Interviewer: What surface does this minibinder cover on its target, a terpene synthase family protein from Rhodobacterales?

Designer: A mostly helical face, where a stretch near the target's N-terminus meets helices from later in the chain, mixing aromatic, aliphatic and charged side chains. All structures and outcomes here come from computation, not from experiment.

Interviewer: The target's sequence is: MARCYPNASLADLQWISDWVSWIFLFDDQNDEAKQQRETERLIEYRPLLLDIMRGGAAQDDNQMLQAWYDLWTRMRSKVNPDWLERLTQQHDDYFLACIWEASNRKAGIVPDTRSYLLQRLDSGAVYPCLTIIEFVRKLNLPENVLCHPVVRDLSRSANNLICWSNDIVSLEKEVKNGDVHNLVITLCKEHQISLQQAINKAVVMHDTEMERFEALIDQVPQFSKEIDIDLQTYIEGLKFWIQGNLDWSYESQRYRTTPSVRR

The 75-residue starting binder is: MKKKKKLKKILKKVRKYLIENGYPIPVIKGIHIIYILMKQVDEDDVDKVIEVVLNFLKKNGLDFLYKLVKKIVKS

Modelled complex:
């Protein structure tokens, strides 16, 4: 049984911690970047980051590129090339979504809800997190299983649940900072409704998606004994990400010294 | 499983301390991701997760929490 056999090594767990730290620092720097140069920096960075994932070298004087180089040098020899290529593409989708958001900010554009929902699947770097479940749990899931419509929809639904709840919880901060890349803000503009009405709409969307996620679990087909065990472990990982994200959001609001954030 | 429960309590206390004392968001999120990872590893791997937590705390200059976690783990 894959989940029972390979113990995660210290090096593997350390890699994940370092990767998570890198992603959050990168995302934090994008939020704080100078507006007139944000888009240009991201466009410049994207090919450098992708090249490093594929074996290229980092510039000596750039600490973020050096940290990225260290991550991928440690990883490349340990993993299946098909898994790594999938993870590489998911990171590129994330970088492209970051560029899309930066371009909107520069142009003063509030995106329509449909466009936002499509890009939000990538802008949170959630798909890389879900693919890393396979690495942490030492799963051997074939591409045809991961691409099966029900399994793909499960992963997409988990992504939606994580990102939409983040948008609801972070709304006050994003309004204060003038950031329009938030589900509630796009709903507010699109439907010409109050902020509270848009919050209520977003909450209904999230609750409906949770019901859909649970229903999709019941529709997972049987493949083979070994695949089914690994797939159930993957689905457990999706549930842990959803619940862990909700726990984070709830606990963060309860322990802050600032005034309460309206939901 | 005793080790997992103890680690879970430790990580919740560390996160609470970081939030209450206004530490940077990336530091707090890092601890939270380690918590999620802890739920996905076997009891036999808990000591490895503890080492990751200690390395993370040391890397971020959180000497007080580093020493506190070491004491709690040994008790």
């Amino acid at each position: 049984m894959a989940r029972c056999y390979p113990n995660a090594s210290l090096a593997d767990l350390q890699w994940i911690s370092d990767w998570v730290s890198w992603i959050f620092l990168f995302d934090d720097q994008n939020d704080e970047a100078k507006q007139q140069r944000e888009t240009e920096r991201l466009i410049e960075y994207r090919p450098l980051l992708l090249d490093i994932m594929r074996g290229g070298a980092a510039q000596d004087d750039n600490q973020m590129l050096q940290a990225w180089y260290d991550l991928w040098t440690r990883m490349r020899s340990k993993v299946n090339p098909d898994w790594l290529e999938r993870l590489t593409q998911q990171h590129d989708d994330y970088f492209l979504a970051c560029i899309w958001e930066a371009s909107n900010r520069k142009a003063g554009i509030v995106p329509d809800t449909r466009s936002y929902l499509l890009q939000r699947l990538d802008s949170g770097a959630v798909y890389p997190c879900l693919t890393i479940i396979e690495f942490v749990r030492k799963l051997n899931l074939p591409e045809n299983v991961l691409c099966h419509p029900v399994v793909r929809d499960l992963s997409r639904s988990a992504n939606n649940l994580i990102c939409w709840s983040n948008d609801i919880v972070s709304l006050e901060k994003e309004v204060k900072n003038g950031d329009v890349h938030n589900l509630v803000i796009t709903l507010c503009k699109e439907h010409q409704i109050s902020l509270q009405q848009a919050i209520n709409k977003a909450v209904v969307m999230h609750d409906t998606e949770m019901e859909r996620f649970e229903a999709l679990i019941d529709q997972v087909p049987q493949f083979s004994k070994e695949i089914d065990i690994d797939l159930q472990t993957y689905i457990e990982g999706l549930k842990f990400w959803i619940q862990g994200n909700l726990d984070w959001s709830y606990e963060s609001q309860r322990y802050r010294t600032t005034p309460s954030v309206r939901r | 499983m005793k080790k997992k429960k103890k680690l879970k309590k430790i990580l919740k206390k560390v996160r609470k301390y970081l939030i209450e004392n206004g530490y940077p968001i990336p530091v707090i999120k890092g601890i939270h991701i380690i918590y999620i990872l802890m739920k996905q590893v076997d009891e036999d791997d808990v000591d490895k997760v503890i080492e990751v937590v200690l390395n993370f705390l040391k890397k971020n200059g959180l000497d007080f929490l580093y020493k506190l976690v070491k004491k709690i783990v040994k008790s």

What happens with the binder edits D42F, K48H and E51Y?

Designer: D42, in a loop, grazes target N7. On helix 3, K48 hydrogen-bonds to the backbone of target A8, and both K48 and E51 rest against target L10. The mutant is a poorer predicted binder than the start, which remains the running best. It has no reliable pose, so blaming a lost hydrogen bond is only a guess.

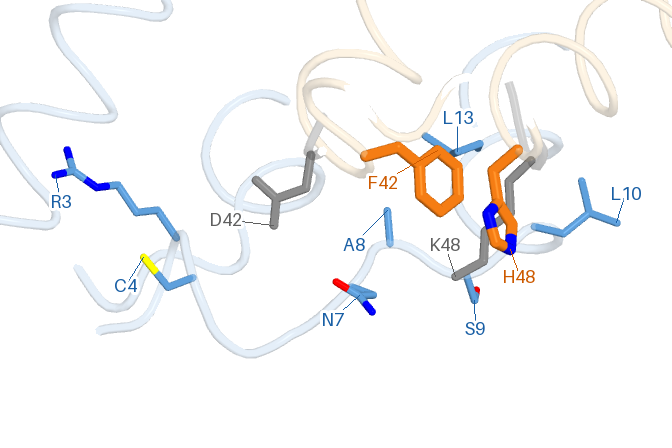
K48H and D42F near target N7, A8 and L10, with old side chains gray, new ones orange and target residues blue. Dashes in these pictures mark polar contacts in a single prediction; some don't hold up in repeat predictions, and the text doesn't count them.

Interviewer: What about K16L with L37I?

Designer: K16 on helix 1 touches target Y255, and L37 on helix 2 touches target I16. Computed binding is essentially unchanged, and neither edit is kept. I37 still meets target I16, a plausible swap of similar side chains. L16 has no steady partner and binder K39 leaves target F240, suggesting that those lysine contacts contribute little.

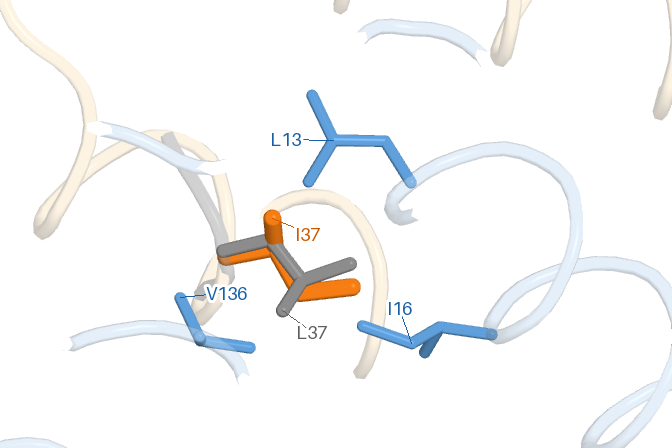
L37I with target L13, I16 and V136.

Interviewer: And I25W with E51Y?

Designer: I25 on helix 2 has no consistent contact, while E51 lies against target L10. This mutant underperforms in silico and is dropped. Its placement is uncertain, so contacts cannot tell us whether either added ring is at fault.

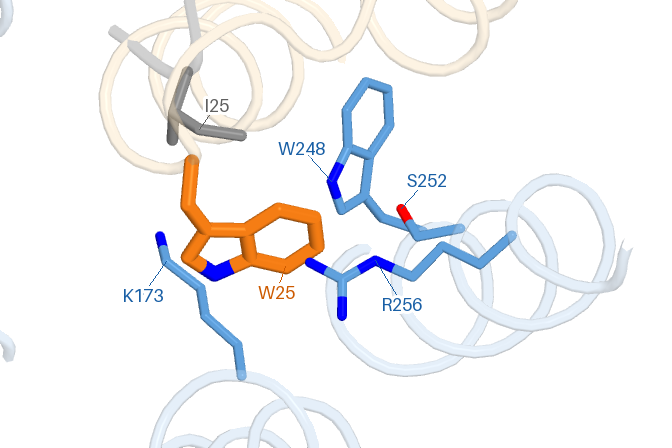
I25W with target K173, W248 and S252.

Interviewer: What does K39M do alone?

Designer: K39 on helix 2 leans on target F240. Computed binding goes up sharply, making this the running best. M39 has no steady target contact in this model, so new packing does not explain the gain. Perhaps it helps to remove a charge beside an aromatic surface, since lysine is costly to shield from water.

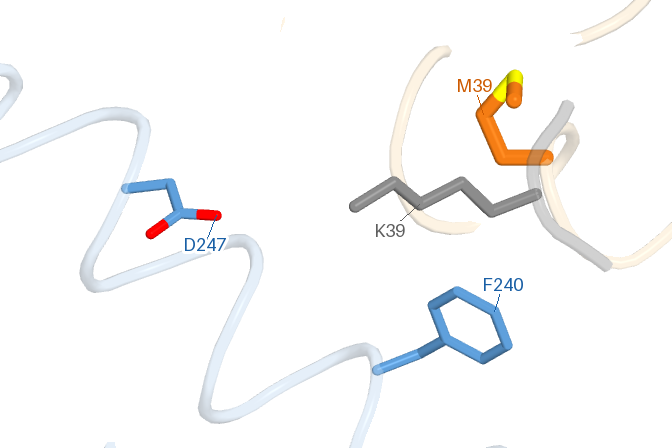
K39M with target F240 and D247.

Interviewer: With M39 in place, how does Q40D fare?

Designer: Q40 on helix 2 lies against target R137 and makes a backbone hydrogen bond to it. The mutant is a much poorer predicted binder and is discarded. No dependable pose emerges. Aspartate might seem a natural partner for arginine, but its short, charged side chain may suit the nonpolar residues nearby badly.

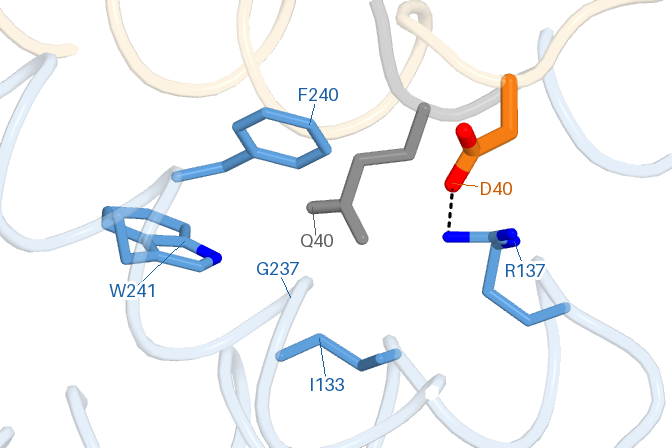
Q40D with target I133, R137, F240 and W241.

Interviewer: And Q40F together with V49L and F56Q?

Designer: Q40 has its hold on target R137. On helix 3, V49 brushes target L13, and F56 brushes target S17 and S21. Computed binding goes down steeply, so the running best stands. The binder cannot be placed reliably. Crowding at position 40 or disturbed packing around helix 3 could be responsible.

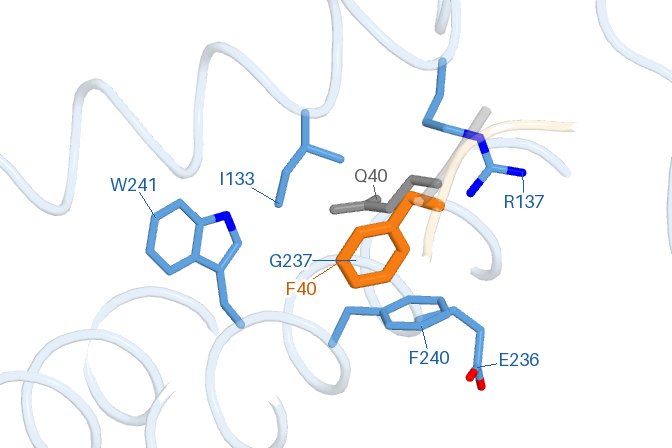
Q40F with target R137, G237 and F240.

Interviewer: What about Q40M with D44N?

Designer: Again Q40 starts against target R137, while D44 on helix 3 just reaches target N7. The pair underperforms badly in silico and is not kept. The binder adopts another pose, with M40 against target M210, K239, I242 and Q243, and N44 without a steady partner. The original arrangement may be less favorable, though neither edit can be singled out.

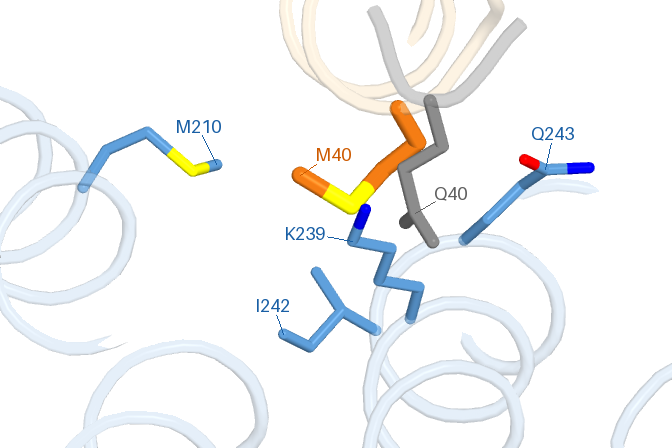
Q40M with target M210, K239, I242 and Q243.

Interviewer: How about K29W and F56E?

Designer: K29 on helix 2 rests on target F24, and F56 skims target S17 and S21. This is a far poorer predicted binder, also set aside. In a changed pose, W29 meets target S165, I168, V169 and H206 and hydrogen-bonds to S249, while E56 hydrogen-bonds to target Y250. These new contacts apparently cannot replace the old interface.

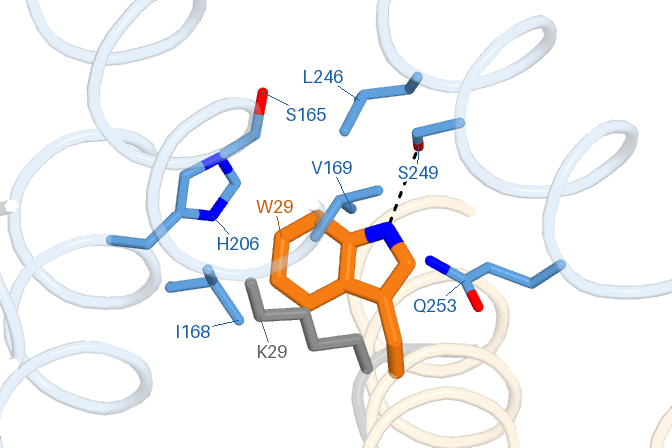
K29W with target I168, V169, H206 and S249.

Interviewer: What does E51Q do?

Designer: E51 sits against target L10. Computed binding holds about level, and the running best keeps glutamate. Q51 touches the same leucine, which suggests that this contact does not depend on the charge.

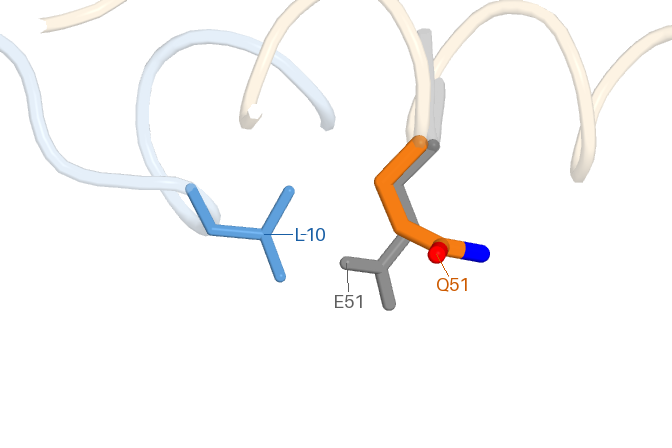
E51Q with target L10.

Interviewer: And the combination I33F, Q40L and D45E?

Designer: I33 on helix 2 contacts target V20, F24 and W241, and Q40 contacts target R137. D45 on helix 3 touches target N7 and hydrogen-bonds to the A8 backbone. The mutant outperforms the running best in silico by a wide margin and takes its place.

F33 now sits among target I16, V20 and W241. L40 keeps the backbone bond to target R137 and nestles against I133, G237 and F240, while E45 preserves the aspartate's contacts. Elsewhere, binder P26 gains target F24 and L25, binder L37 trades target W241 for L13, and binder M38 loses target L13 and I16. Better filling of nonpolar surface is a likely reason, but the credit belongs to the set.

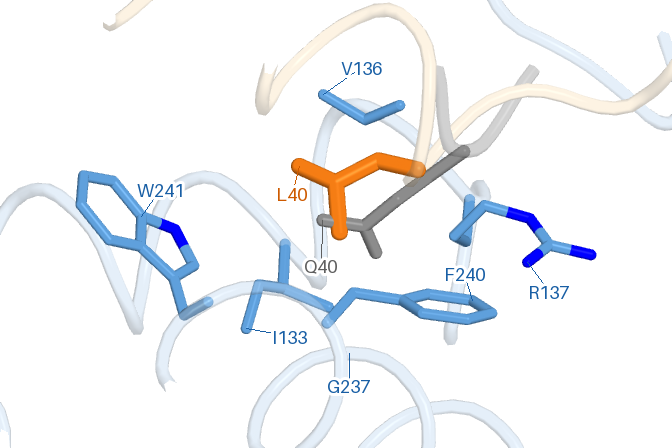
Q40L with target I133, R137, G237 and F240.

Interviewer: From there, what about G30M and I34F?

Designer: Both lie on helix 2, where G30 hardly reaches target F24 and I34 hardly reaches target S17. Computed binding goes up, and both edits join the running best. M30 spreads across target S17, V20, S21 and F24, whereas F34 still only grazes S17. Binder Y35 also picks up target D247, and binder V52 target Q14. Methionine plausibly fills space that glycine leaves empty, and it favors a helix more, but its effect is not isolated.

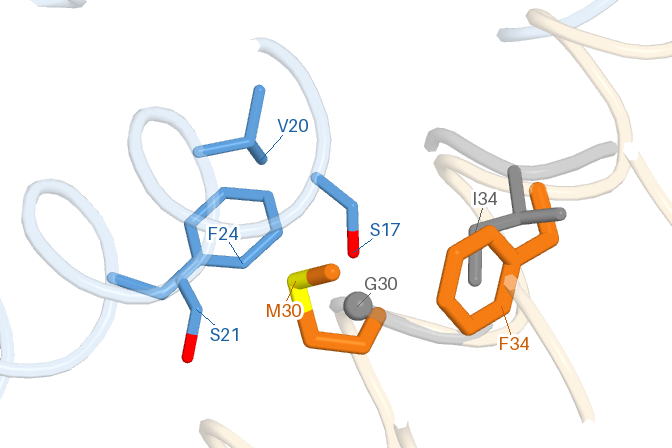
G30M and I34F with target S17, V20, S21 and F24.

Interviewer: What comes of K29M, H32F and M39P?

Designer: Along helix 2, K29 touches target F24, H32 touches target N245 and W248, and M39 by now touches target F240 and Q243. The result is a much poorer predicted binder, and it is dropped. The pose shifts, putting M29 against target C129, I133 and W241 and F32 against target F240 and W241, with no steady contact for P39. Proline lacks the backbone hydrogen that a helix uses, so it is a suspect, though the other edits may contribute.

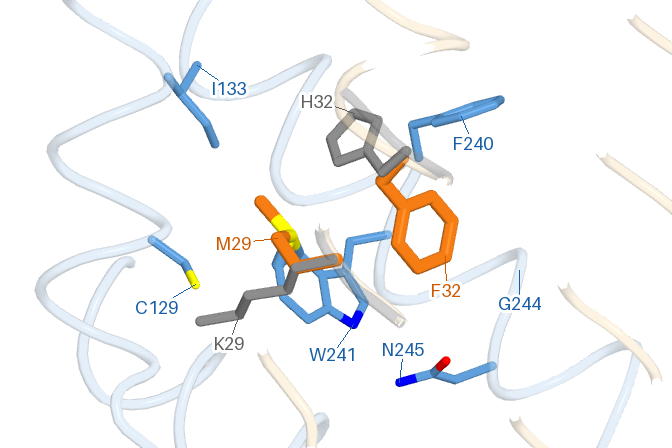
H32F and K29M with target C129, I133, F240 and W241.

Interviewer: And I31F, F34S and L40H?

Designer: I31 on helix 2 lies on target W248, and F34 grazes target S17. L40 touches target G237, F240 and W241, alongside its backbone bond to R137. Computed binding goes down heavily, and nothing is kept. There is no trustworthy pose, but a polar histidine could be ill suited to leucine's nonpolar surroundings, among other possibilities.

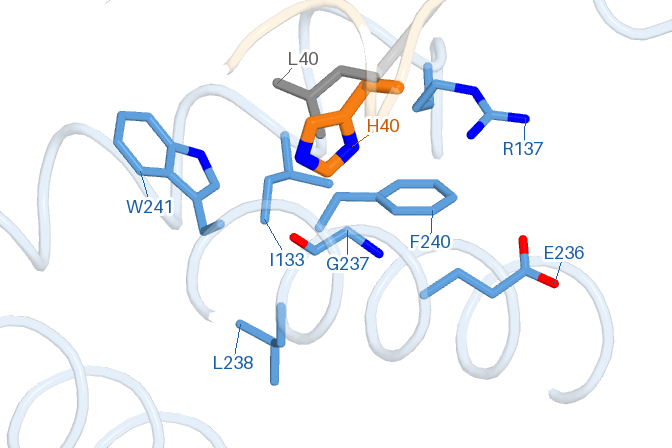
L40H with target R137, G237, F240 and W241.

Interviewer: How do F33R, V52L and F56L fare?

Designer: F33 sits among target I16, V20 and W241. On helix 3, V52 meets target L13 and Q14, while F56 has no steady contact. The mutant greatly underperforms in silico, leaving the running best as it is. Its position on the target is unresolved. Burying arginine's charge in a hydrophobic patch would probably be costly, although the two leucines cannot be cleared.

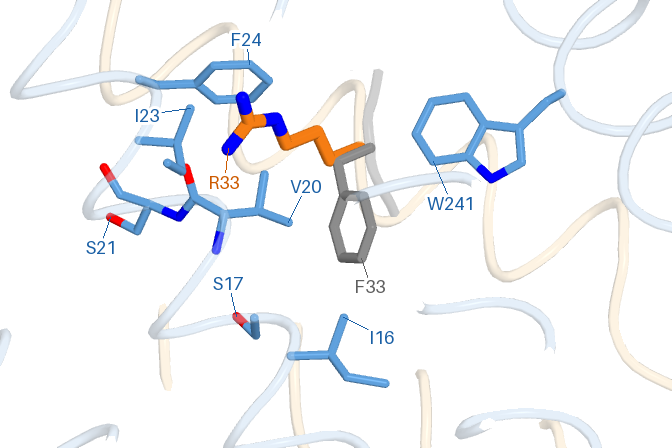
F33R with target I16, V20, F24 and W241.

Interviewer: What about K12R, F33I and L37Q?

Designer: K12 on helix 1 forms a salt bridge with target E251, F33 occupies the same hydrophobic patch, and L37 touches target L13. This is a far poorer predicted binder and goes no further. It has no convincing pose. Arginine retains the positive charge, so I would sooner suspect the smaller side chain at 33 or the polar one at 37, without being able to separate them.

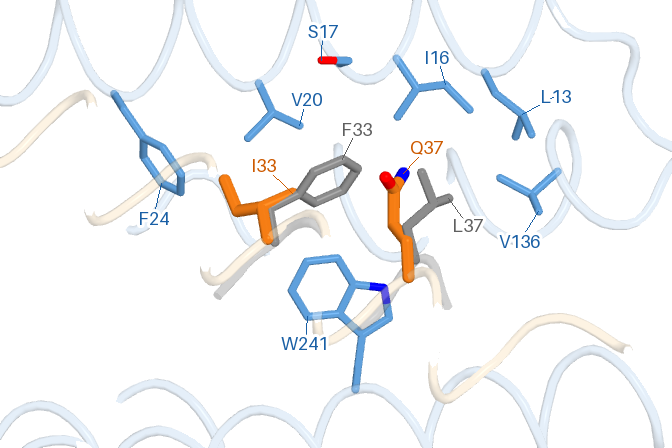
F33I and L37Q with target L13, I16, V20 and W241.

Interviewer: What does M30Y do by itself?

Designer: M30 lies across target S17, V20, S21 and F24. Computed binding goes down sharply, so methionine stays. No reliable pose is predicted. A flexible chain can presumably follow this helical surface, where tyrosine's rigid ring and hydroxyl are hard to accommodate.

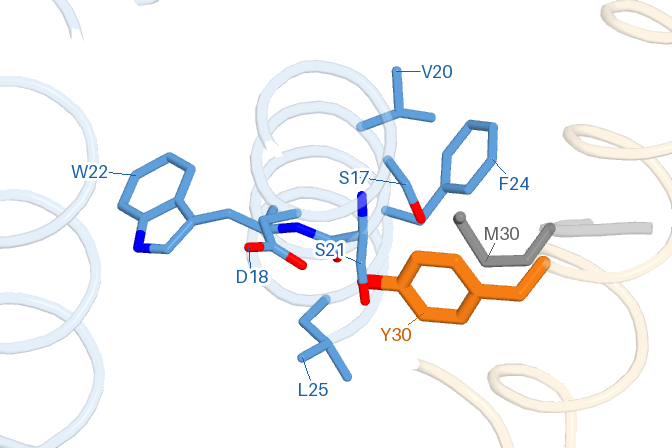
M30Y with target S17, V20, S21 and F24.

Interviewer: And R15L?

Designer: R15 on helix 1 rests against target W248 and E251, forming a salt bridge with the latter. The mutant is neither a better nor a poorer predicted binder to speak of, and arginine is retained. L15 touches both residues plus target Y255. Binder K16 also reaches Y255, and binder K12 settles against target E251 but nears the like-charged R254. Added packing may offset the less favorable electrostatics.

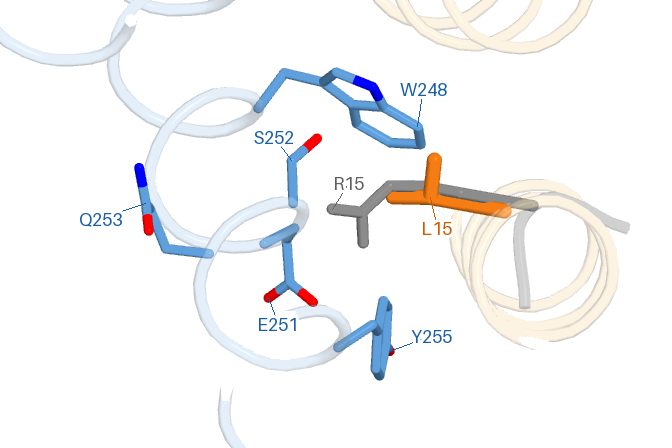
R15L with target W248, E251 and Y255.

Interviewer: What happens with H32Q and M39L?

Designer: H32 contacts target N245 and W248, and M39 contacts target F240 and Q243. The pair roughly matches the running best in silico and is not adopted. Q32 hydrogen-bonds to target N245 and still touches W248, while L39 stays on target F240. Binder L11 and Y35 gain target W248, but binder R15 loses target E251 and binder L37 loses target L13. The gains and losses seem to cancel.

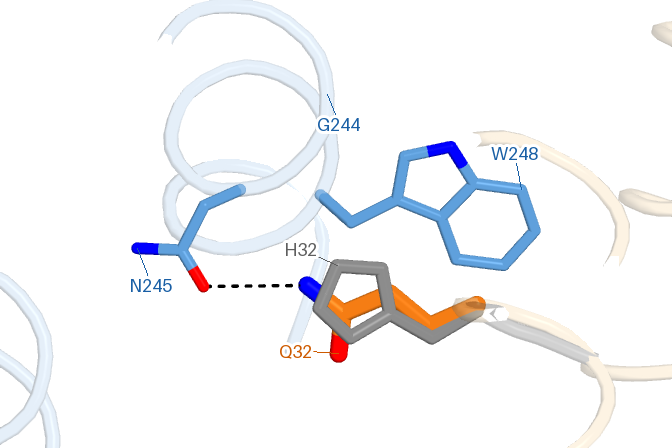
H32Q with target G244, N245 and W248.

Interviewer: Which design is best overall?

Designer: The one carrying G30M, I33F, I34F, K39M, Q40L and D45E. It is a far better predicted binder than the start, with a confidently modelled interface.

Its sequence is: MKKKKKLKKILKKVRKYLIENGYPIPVIKMIHFFYILMMLVDEDEVDKVIEVVLNFLKKNGLDFLYKLVKKIVKS

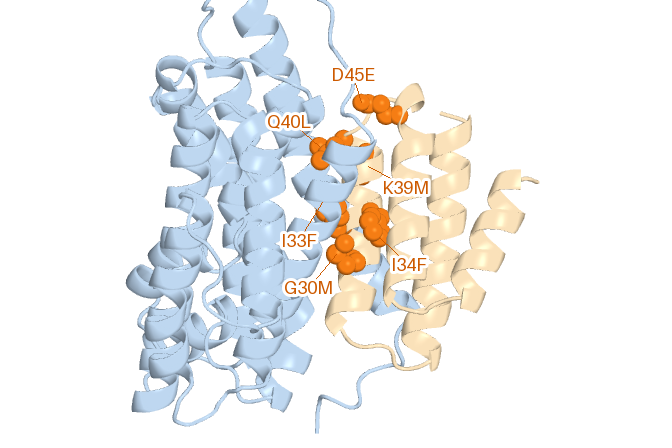
The whole final complex, with the target pale blue, the binder pale orange and side chains that differ from the start as orange spheres.

Interviewer: So what does this target want from a binder?

Designer: The predictions favor a largely nonpolar face on helix 2. That means flexible methionine at 30 over target V20 and F24, phenylalanine at 33 against target I16, V20 and W241, and leucine at 40 by target G237 and F240, with its backbone bond to R137. Binder I36 and L37 continue that face. Position 39 does better with methionine than with lysine, and leucine appears tolerated. Single edits support the choices at 30 and 39, while those at 33 and 40 rest on combinations.

Polar contacts flank this core in the model. Binder K12 and R15 pair with target E251, and helix 3 hydrogen-bonds to target N7, A8 and Q14. There is some latitude here, since leucine at 15 or glutamine at 51 changes computed binding little.

The predictions argue most directly against tyrosine at 30 and aspartate at 40. With less certainty, they also discourage proline within helix 2 and charged or polar replacements at 33, 37 and 40. Hydrophobicity alone is no guarantee, as the mutants containing F40 or M40 show: the predictions favor nonpolar side chains that fit the space available.